# Nanobody swaps against a *Tepidicaulis* Hpt domain

A leucine on one of the target's helices stood at the centre of this site, with a glutamate beside it and a lysine two turns along. The target was an Hpt domain-containing protein from *Tepidicaulis*, and the binder was a nanobody. All structures were models, and binding effects were predicted from them rather than measured.

Target sequence: MSEDNADEILARAHAAVAALKEGYRAQLVQDIETLRACLHALEGEQTDAEAPLQELFVTSHNVKGQAGTFGYDLITSISELLCEFLRAKPALSDDVVLIVRAHVDALSLLVDHDVEGNGGELGTEVVEKLKRLQEAA

Starting nanobody: QVQLQESGGGLVQAGGSLRLSCAASGSTISLYDMGWYRQAPGKLRELVAAILSSGKTDYADSVKGRFTISRDNAKNTVYLQMNSLKAEDTAVYYCNAILMSRLRLSFYWGQGTQVTVSS

Structure prediction before any mutation:
């Protein structure tokens, strides 16, 4: 195989890996948009929250499973908290909506800014604050 | 709402020093957890240093002993003193503020300031 052919094959492989990584990031962005849409539905004037709460649960579970693969450990931790909160099927209330908003807003900002890792003491404080919000409900 | 503005970035030779400032407006920062993040081209944004509202500080291992975060509540400003700078410290540095009030957790980011370390 000539050096020119080997260079072209390597360049294609690098492009394929970059496309896979960008596809996973795009999926995270799409999932955050889904979380926002569900949150918006909860904030509207409606008495049946079953569908948006179920979609929030499923989507937060998907975010958790994907985020750790790409070094988004803080996003993984926050999405797990949201997922576990929703697994308990809380009755709709103003407090539940505010708790969901806090988690979705945090996830949205971290994804929008490509924040990696667990955030050290700052990330620990964010996770602890979110846990306390859930406990206050 | 708090607005954050970073300053103090620039070009510096390896081994040199810079002091970054994050001036806040629209709210007082005494109840905020504050942090500095950095992002090099093609990389994710990583935590560099944090100062919690309690006064507790934290640093990434790569900057311990070289960088110092501090807060001046009277000037509503957070600082990052960067000493013994290395080429790998080259990045855009972002200030971040986090507040929990009642049932709301809010995040704020500045626009960033470029730090370039030449050898």
């Amino acid at each position: 195989m000539s050096e020119d052919n080997a260079d072209e094959i390597l360049a294609r492989a690098h492009a394929a890996v970059a496309a896979l990584k960008e596809g996973y990031r795009a999926q995270l962005v799409q999932d955050i948009e889904t979380l926002r849409a569900c949150l918006h539905a909860l904030e509207g004037e409606q008495t049946d929250a079953e569908a948006p709460l179920q979609e929030l649960f499923v989507t937060s579970h998907n975010v958790k499973g994907q985020a750790g693969t790409f070094g988004y450990d803080l996003i993984t931790s926050i999405s797990e908290l949201l997922c576990e909160f929703l697994r308990a099927k809380p009755a709709l209330s103003d407090d539940v909506v505010l708790i969901v908003r806090a988690h979705v807003d945090a996830l949205s900002l971290l994804v929008d800014h490509d924040v990696e890792g667990n955030g050290g003491e700052l990330g620990t404080e964010v996770v602890e604050k979110l846990k306390r919000l859930q406990e206050a409900a | 709402q708090v607005q954050l503005q970073e300053s103090g970035g620039g070009l510096v030779q390896a081994g040199g020093s810079l002091r970054l400032s994050c001036a806040a407006s629209g709210s007082t920062i005494s109840l905020y957890d504050m942090g500095w993040y950095r992002q090099a081209p093609g990389k994710l944004r990583e935590l560099v240093a944090a100062i919690l509202s309690s006064g507790k500080t934290d640093y990434a291992d790569s900057v311990k002993g070289r960088f110092t975060i501090s807060r001046d509540n009277a000037k509503n400003t957070v600082y990052l003193q960067m000493n013994s700078l290395k080429a790998e410290d080259t990045a855009v540095y972002y200030c971040n503020a986090i507040l929990m009030s009642r049932l709301r957790l809010s995040f704020y980011w500045g626009q960033g300031t470029q730090v370039t370390v030449s050898s």

Numbering runs sequentially along each chain, without an antibody scheme. The central leucine, the target's Leu122, initially met the nanobody's framework and all three CDR loops. Every swap was made in the nanobody, and each variant was compared with the baseline, the best design up to that point.

## Gly35 to Tyr, Leu52 to Met, Ile98 to Val

Gly35 in CDR1 had no steady contact. Leu52 in CDR2 and Ile98 in CDR3 lay against target Leu122, with Ile98 also reaching Val126. Computed binding went down sharply, and no reliable pose emerged. Tyrosine may have been too bulky for a glycine's place, but the swaps could not be separated.

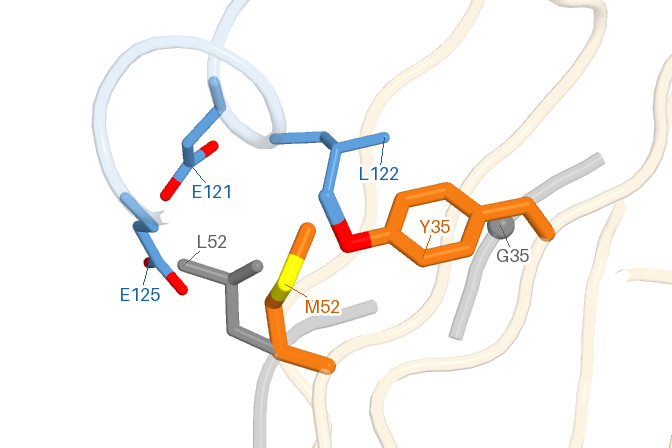
Leu52 to Met and Gly35 to Tyr near Glu121, Leu122 and Glu125, with old side chains gray, new ones orange and target residues blue. The close-ups each come from a single predicted structure, whose polar contacts are dashed; some don't hold up in repeat predictions, and the text doesn't count them.

## Asp58 to Asn, Arg102 to Gly, Phe107 to Trp

Asp58 in CDR2 hydrogen-bonded to the backbone of target Glu121. In CDR3, Arg102 grazed target Leu133, and Phe107 covered Ala106, Leu109 and Val126. This variant was predicted to bind more tightly and became the baseline.

Trp107 added target Leu110 to that patch, Asn58 stayed against Glu121 without the hydrogen bond, and Gly102 still grazed Leu133. Framework Tyr37 gained a hydrogen bond to the backbone of target Gly119. A larger ring on a hydrophobic surface and one less acid beside a glutamate were both plausible benefits, though neither was isolated.

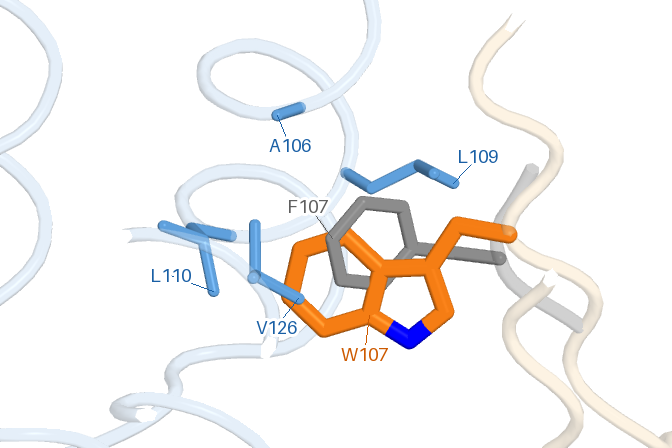
Phe107 to Trp with target Ala106, Leu109, Leu110 and Val126.

## Met100 to Ala

Met100 in CDR3 rested on target Lys129 and Leu133. Predicted affinity was higher with alanine, which was carried forward. Ala100 kept only Lys129, while the nanobody's Leu103 gained target Ile99. Methionine's extra reach was apparently dispensable.

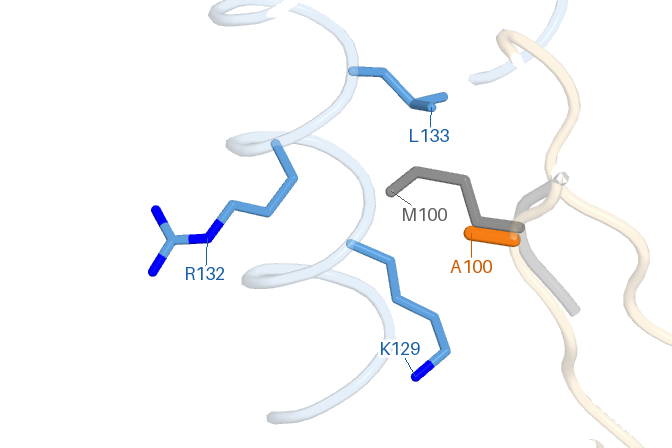
Met100 to Ala with target Lys129, Arg132 and Leu133.

## Asp33 to Asn, Asn58 to Phe, Leu99 to Ile

Asp33 in CDR1 formed a salt bridge with target Lys129, despite lying near the like-charged Glu125. Asn58 touched target Glu121, and Leu99 in CDR3 brushed Lys129. The variant badly underperformed in silico and could not be placed with confidence. Neutralizing the salt bridge was one possible cause.

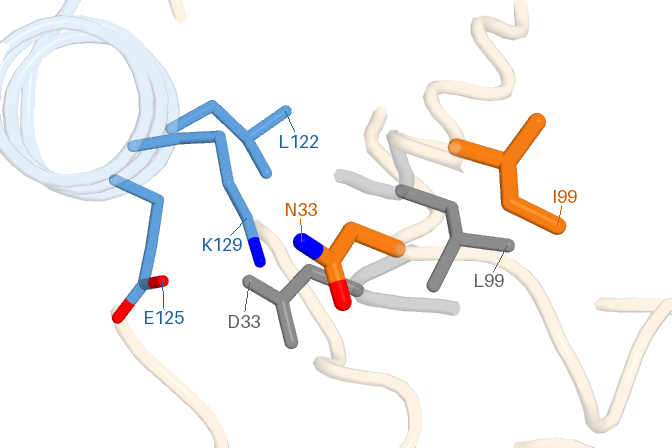
Asp33 to Asn and Leu99 to Ile with target Leu122, Glu125 and Lys129.

## Met34 to Leu, Gly35 to Phe, Asn58 to His

Met34 and Gly35 in CDR1 only skimmed target Leu122, while Asn58 lay against Glu121. Predicted affinity was far lower, with no dependable pose. A ring at position 35 was again a suspect, although the other swaps may have contributed.

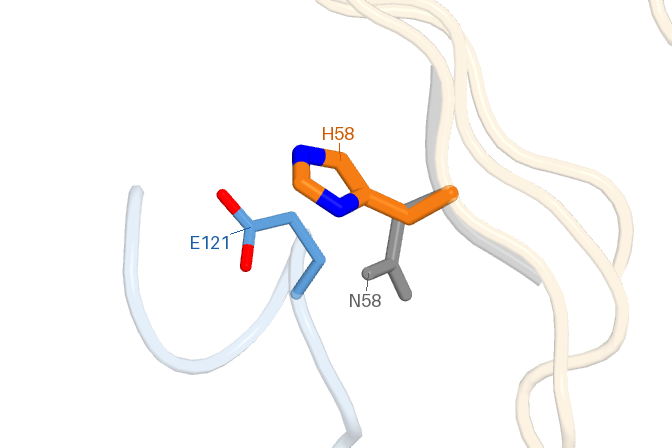
Asn58 to His beside target Glu121, with the variant laid onto the earlier design's pose.

## Asp33 to Leu

This swap replaced the aspartate paired with target Lys129 and close to Glu125. Computed binding dropped steeply, and the complex had no convincing arrangement. Leucine cannot pair with a lysine's charge, so the salt bridge probably mattered more than any repulsion from Glu125.

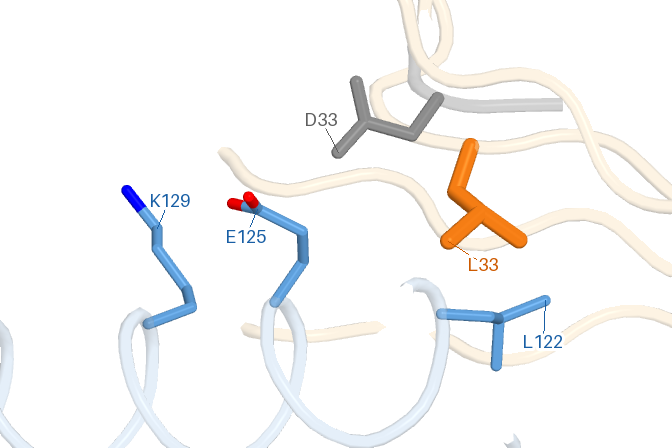
Asp33 to Leu with target Leu122, Glu125 and Lys129.

## Asn96 to Leu, Ile98 to Val, Leu105 to Glu

In CDR3, Asn96 touched target Leu122, Ile98 spanned Leu122, Val126 and Lys129, and Leu105 met Lys129 and Leu130. The variant was predicted to bind much more weakly.

Leu96 hardly reached Leu122, Val98 kept only that residue, and Glu105 shifted onto target Ala106 and Val126. The nanobody's Tyr37 and Arg45 each lost a hydrogen bond. Placing a charge against nonpolar side chains was a likely cost.

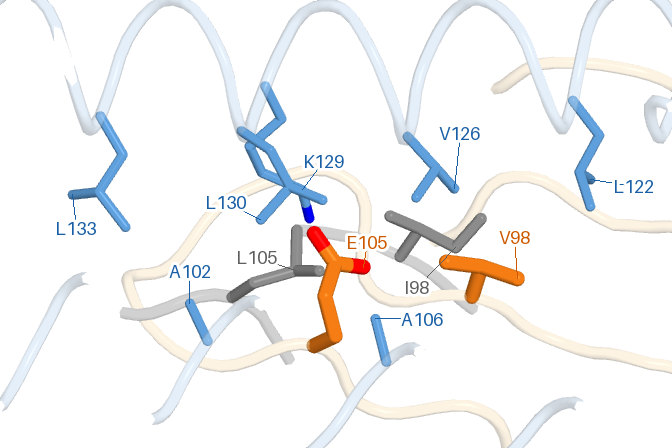
Leu105 to Glu and Ile98 to Val with target Ala106, Leu122, Val126, Lys129 and Leu130.

## Ala100 to Met, Leu103 to Arg, Leu105 to Met

Ala100 touched target Lys129, and Leu105 touched Lys129 and Leu130. Leu103, also in CDR3, nestled among target Asp95, Leu98, Ile99 and Leu133. Together the swaps sent computed binding far down.

Arg103 formed a salt bridge with Asp95 but left Ile99. Met100 added Leu130, Met105 traded Lys129 for Ala106 and Val126, and the nanobody's Tyr37 lost its hydrogen bond. The new charge pair evidently could not offset the other changes.

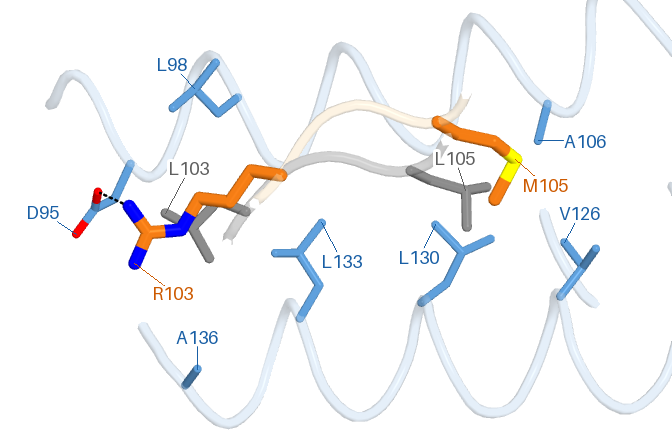
Leu103 to Arg and Leu105 to Met with target Asp95, Leu98, Val126, Leu130 and Leu133.

## Gly35 to Lys

Gly35 made only glancing contact with target Leu122. With lysine there, predicted affinity was much lower and no trustworthy pose was found. This lone swap suggested that the position had little room for a side chain, particularly a charged one facing a leucine.

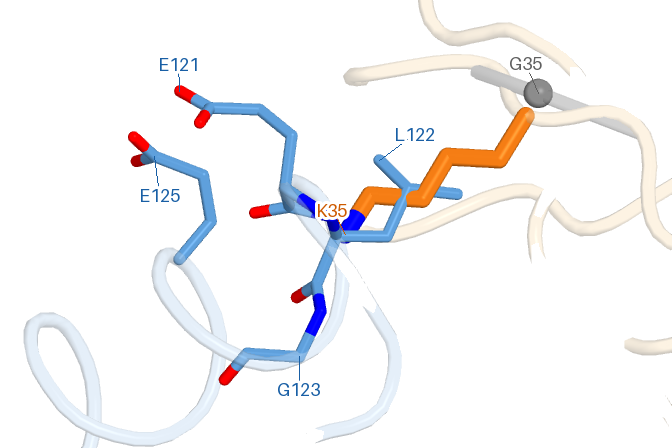
Gly35 to Lys, laid onto the earlier design's pose, with target Glu121, Leu122, Gly123 and Glu125.

## Leu105 to Met

Leu105 sat against target Lys129 and Leu130. Methionine underperformed in silico by a wide margin. It kept both neighbours, so its own contacts did not explain the result. Elsewhere, the nanobody's Tyr37 lost its hydrogen bond and Ile98 left target Lys129, hinting that leucine's branched shape helped seat the wider interface.

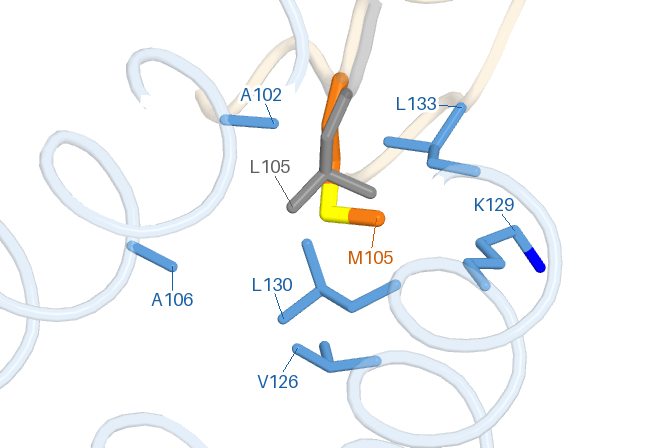
Leu105 to Met with target Val126, Lys129, Leu130 and Leu133.

## Asp33 to Asn, Gly35 to Ser, Leu52 to Ser

Asp33 paired with target Lys129, Gly35 skimmed Leu122, and Leu52 now rested on Glu125. The variant was predicted to bind far more weakly and lacked a reliable pose. Losing the aspartate's charge may have been enough, so the effect of either serine remained unclear.

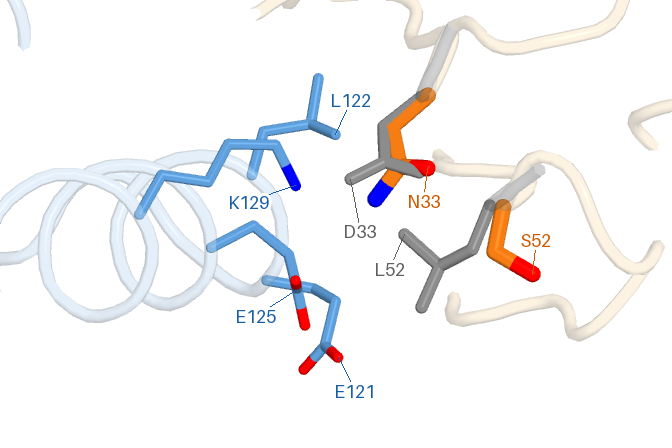
Asp33 to Asn and Leu52 to Ser, laid onto the earlier design's pose, with target Glu121, Leu122, Glu125 and Lys129.

## Ala100 to Leu

Ala100 contacted only target Lys129. Predicted affinity was about the same with leucine, and the baseline kept alanine. Leu100 reached target Leu133, while the nanobody's Leu103 lost target Ile99. These changes may have cancelled, and small size alone did not seem to explain alanine's earlier advantage over methionine.

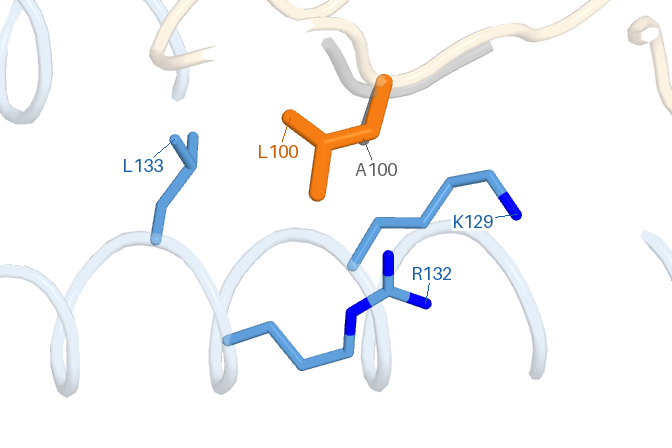
Ala100 to Leu with target Lys129, Arg132 and Leu133.

## Met34 to Tyr

Met34 had marginal contact with target Leu122. Computed binding went down. Tyr34 stayed just as peripheral, and the nanobody's Lys56 gained a salt bridge with target Glu121, so the contacts offered no explanation. This position usually faces a nanobody's core, where tyrosine may have fitted poorly.

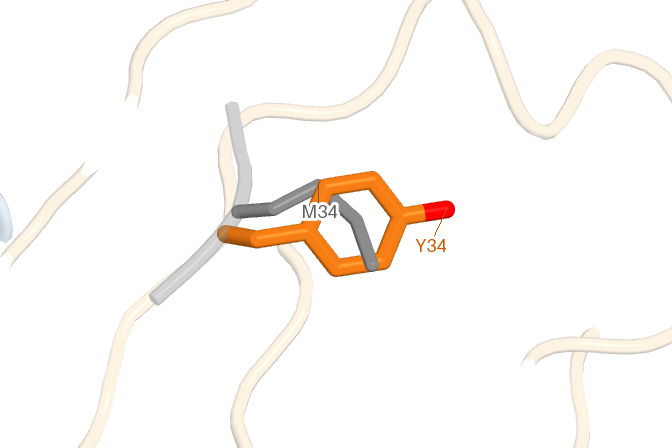
Met34 to Tyr, with no target residue close enough to be drawn.

## Asn96 to Thr

Asn96 leaned on target Leu122. The threonine variant outperformed the baseline in silico and replaced it. Thr96 scarcely touched Leu122, but framework Gln39 gained a hydrogen bond to target Asp114. The benefit may have been indirect, since threonine suits the strand leading into CDR3.

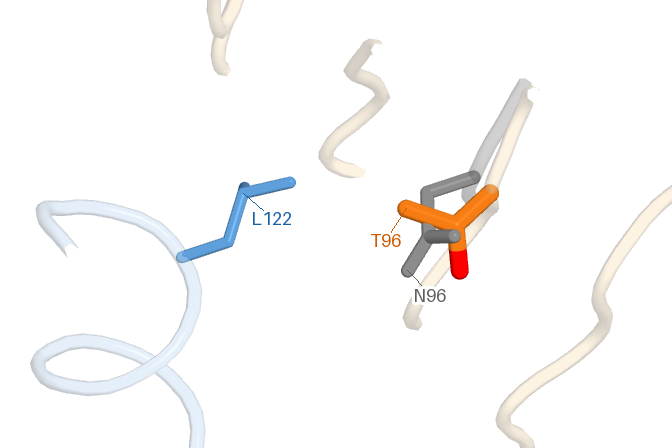
Asn96 to Thr with target Leu122.

## Met34 to Ile, Gly35 to Val, Leu99 to Glu

Met34 and Gly35 brushed target Leu122, and Leu99 had no lasting contact. Predicted affinity fell a long way, and no credible pose remained. The result fitted crowding at position 35, although valine was not tested alone.

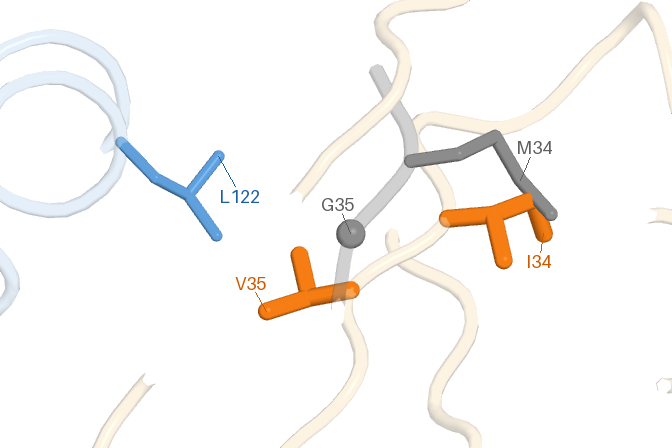
Gly35 to Val and Met34 to Ile with target Leu122.

## Leu52 to Tyr, Asn58 to Arg, Ile98 to Met

Leu52 touched target Glu125, Asn58 touched Glu121, and Ile98 bridged Leu122, Val126 and Lys129. Much weaker binding was predicted for this combination.

Tyr52 stayed on Glu125, and Arg58 made a salt bridge with Glu121. Met98 exchanged Leu122 for Glu125, and the nanobody's Leu103 lost target Leu133. Poorer hydrophobic packing may have outweighed the added charge pair.

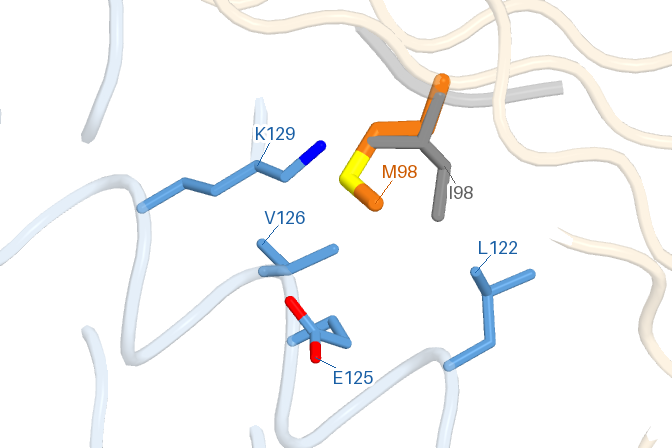
Ile98 to Met with target Leu122, Glu125, Val126 and Lys129.

## Leu99 to Glu, Gly102 to Val, Leu103 to Phe

Leu99 had no regular partner, Gly102 grazed target Leu133, and Leu103 fitted among target Asp95, Leu98, Ile99 and Leu133. Computed binding went down heavily.

Glu99, Val102 and Phe103 made only faint contacts. The nanobody's Ala100 and Leu105 lost target Lys129, and Trp107 lost Ala106. CDR3 seemed to have loosened, though no single swap could be blamed.

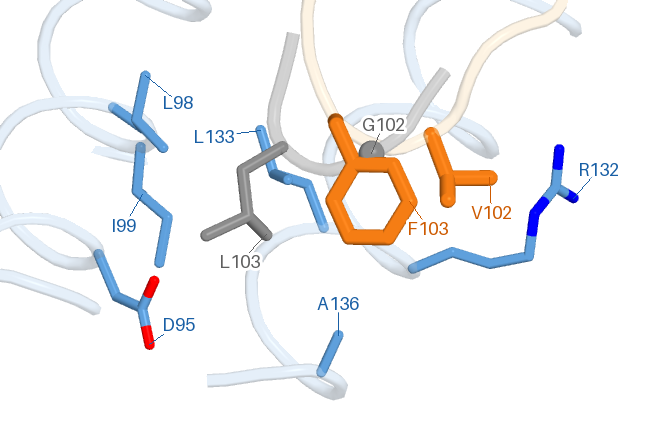
Leu103 to Phe and Gly102 to Val with target Asp95, Leu98, Ile99, Arg132 and Leu133.

## Ile98 to Val

Ile98 lay across target Leu122, Val126 and Lys129. Computed binding was essentially unchanged, and isoleucine stayed in the baseline. Val98 kept all three contacts, although the nanobody's Leu47 and Ala50 lost Leu122. This tolerance suggested that the earlier losses involving Val98 owed more to the accompanying swaps.

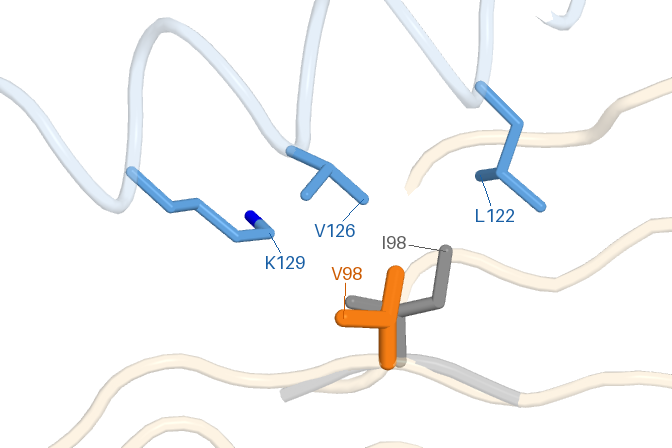
Ile98 to Val with target Leu122, Val126 and Lys129.

## What the predictions favored

The best design carried Asp58 to Asn, Asn96 to Thr, Met100 to Ala, Arg102 to Gly and Phe107 to Trp. It had a confidently modelled interface and was predicted to bind far more tightly than the starting nanobody.

Final nanobody: QVQLQESGGGLVQAGGSLRLSCAASGSTISLYDMGWYRQAPGKLRELVAAILSSGKTNYADSVKGRFTISRDNAKNTVYLQMNSLKAEDTAVYYCTAILASGLRLSWYWGQGTQVTVSS

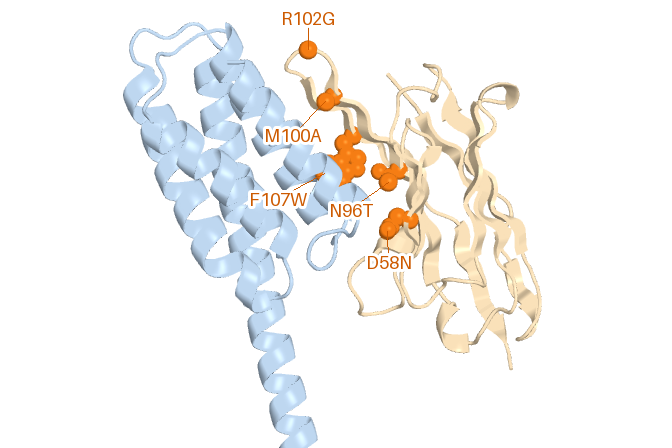
The whole final complex, with the target pale blue, the nanobody pale orange and side chains that differ from the start as orange spheres.

The predictions favored hydrophobic cover for the target's helices. The nanobody's Tyr37, Leu47, Ala50 and Ile98 surrounded target Leu122, with valine also tolerated at 98. Its Trp107 covered target Ala106, Leu109, Leu110 and Val126, while leucines at 103 and 105 reached Leu133 and Leu130. Alanine or leucine suited nanobody position 100, and threonine suited 96.

Among the polar contacts, the clearest preference was for the nanobody's Asp33 opposite target Lys129. Framework Tyr37, Gln39 and Arg45, never swapped, hydrogen-bonded along the target's His113 to Gly119 stretch, and Lys56 and Asn58 met target Glu121.

The predictions argued against neutralizing Asp33, putting tyrosine at 34, or replacing Gly35, Leu103 or Leu105, although much of that evidence came from combined swaps. New salt bridges did not rescue variants that disturbed the hydrophobic fit.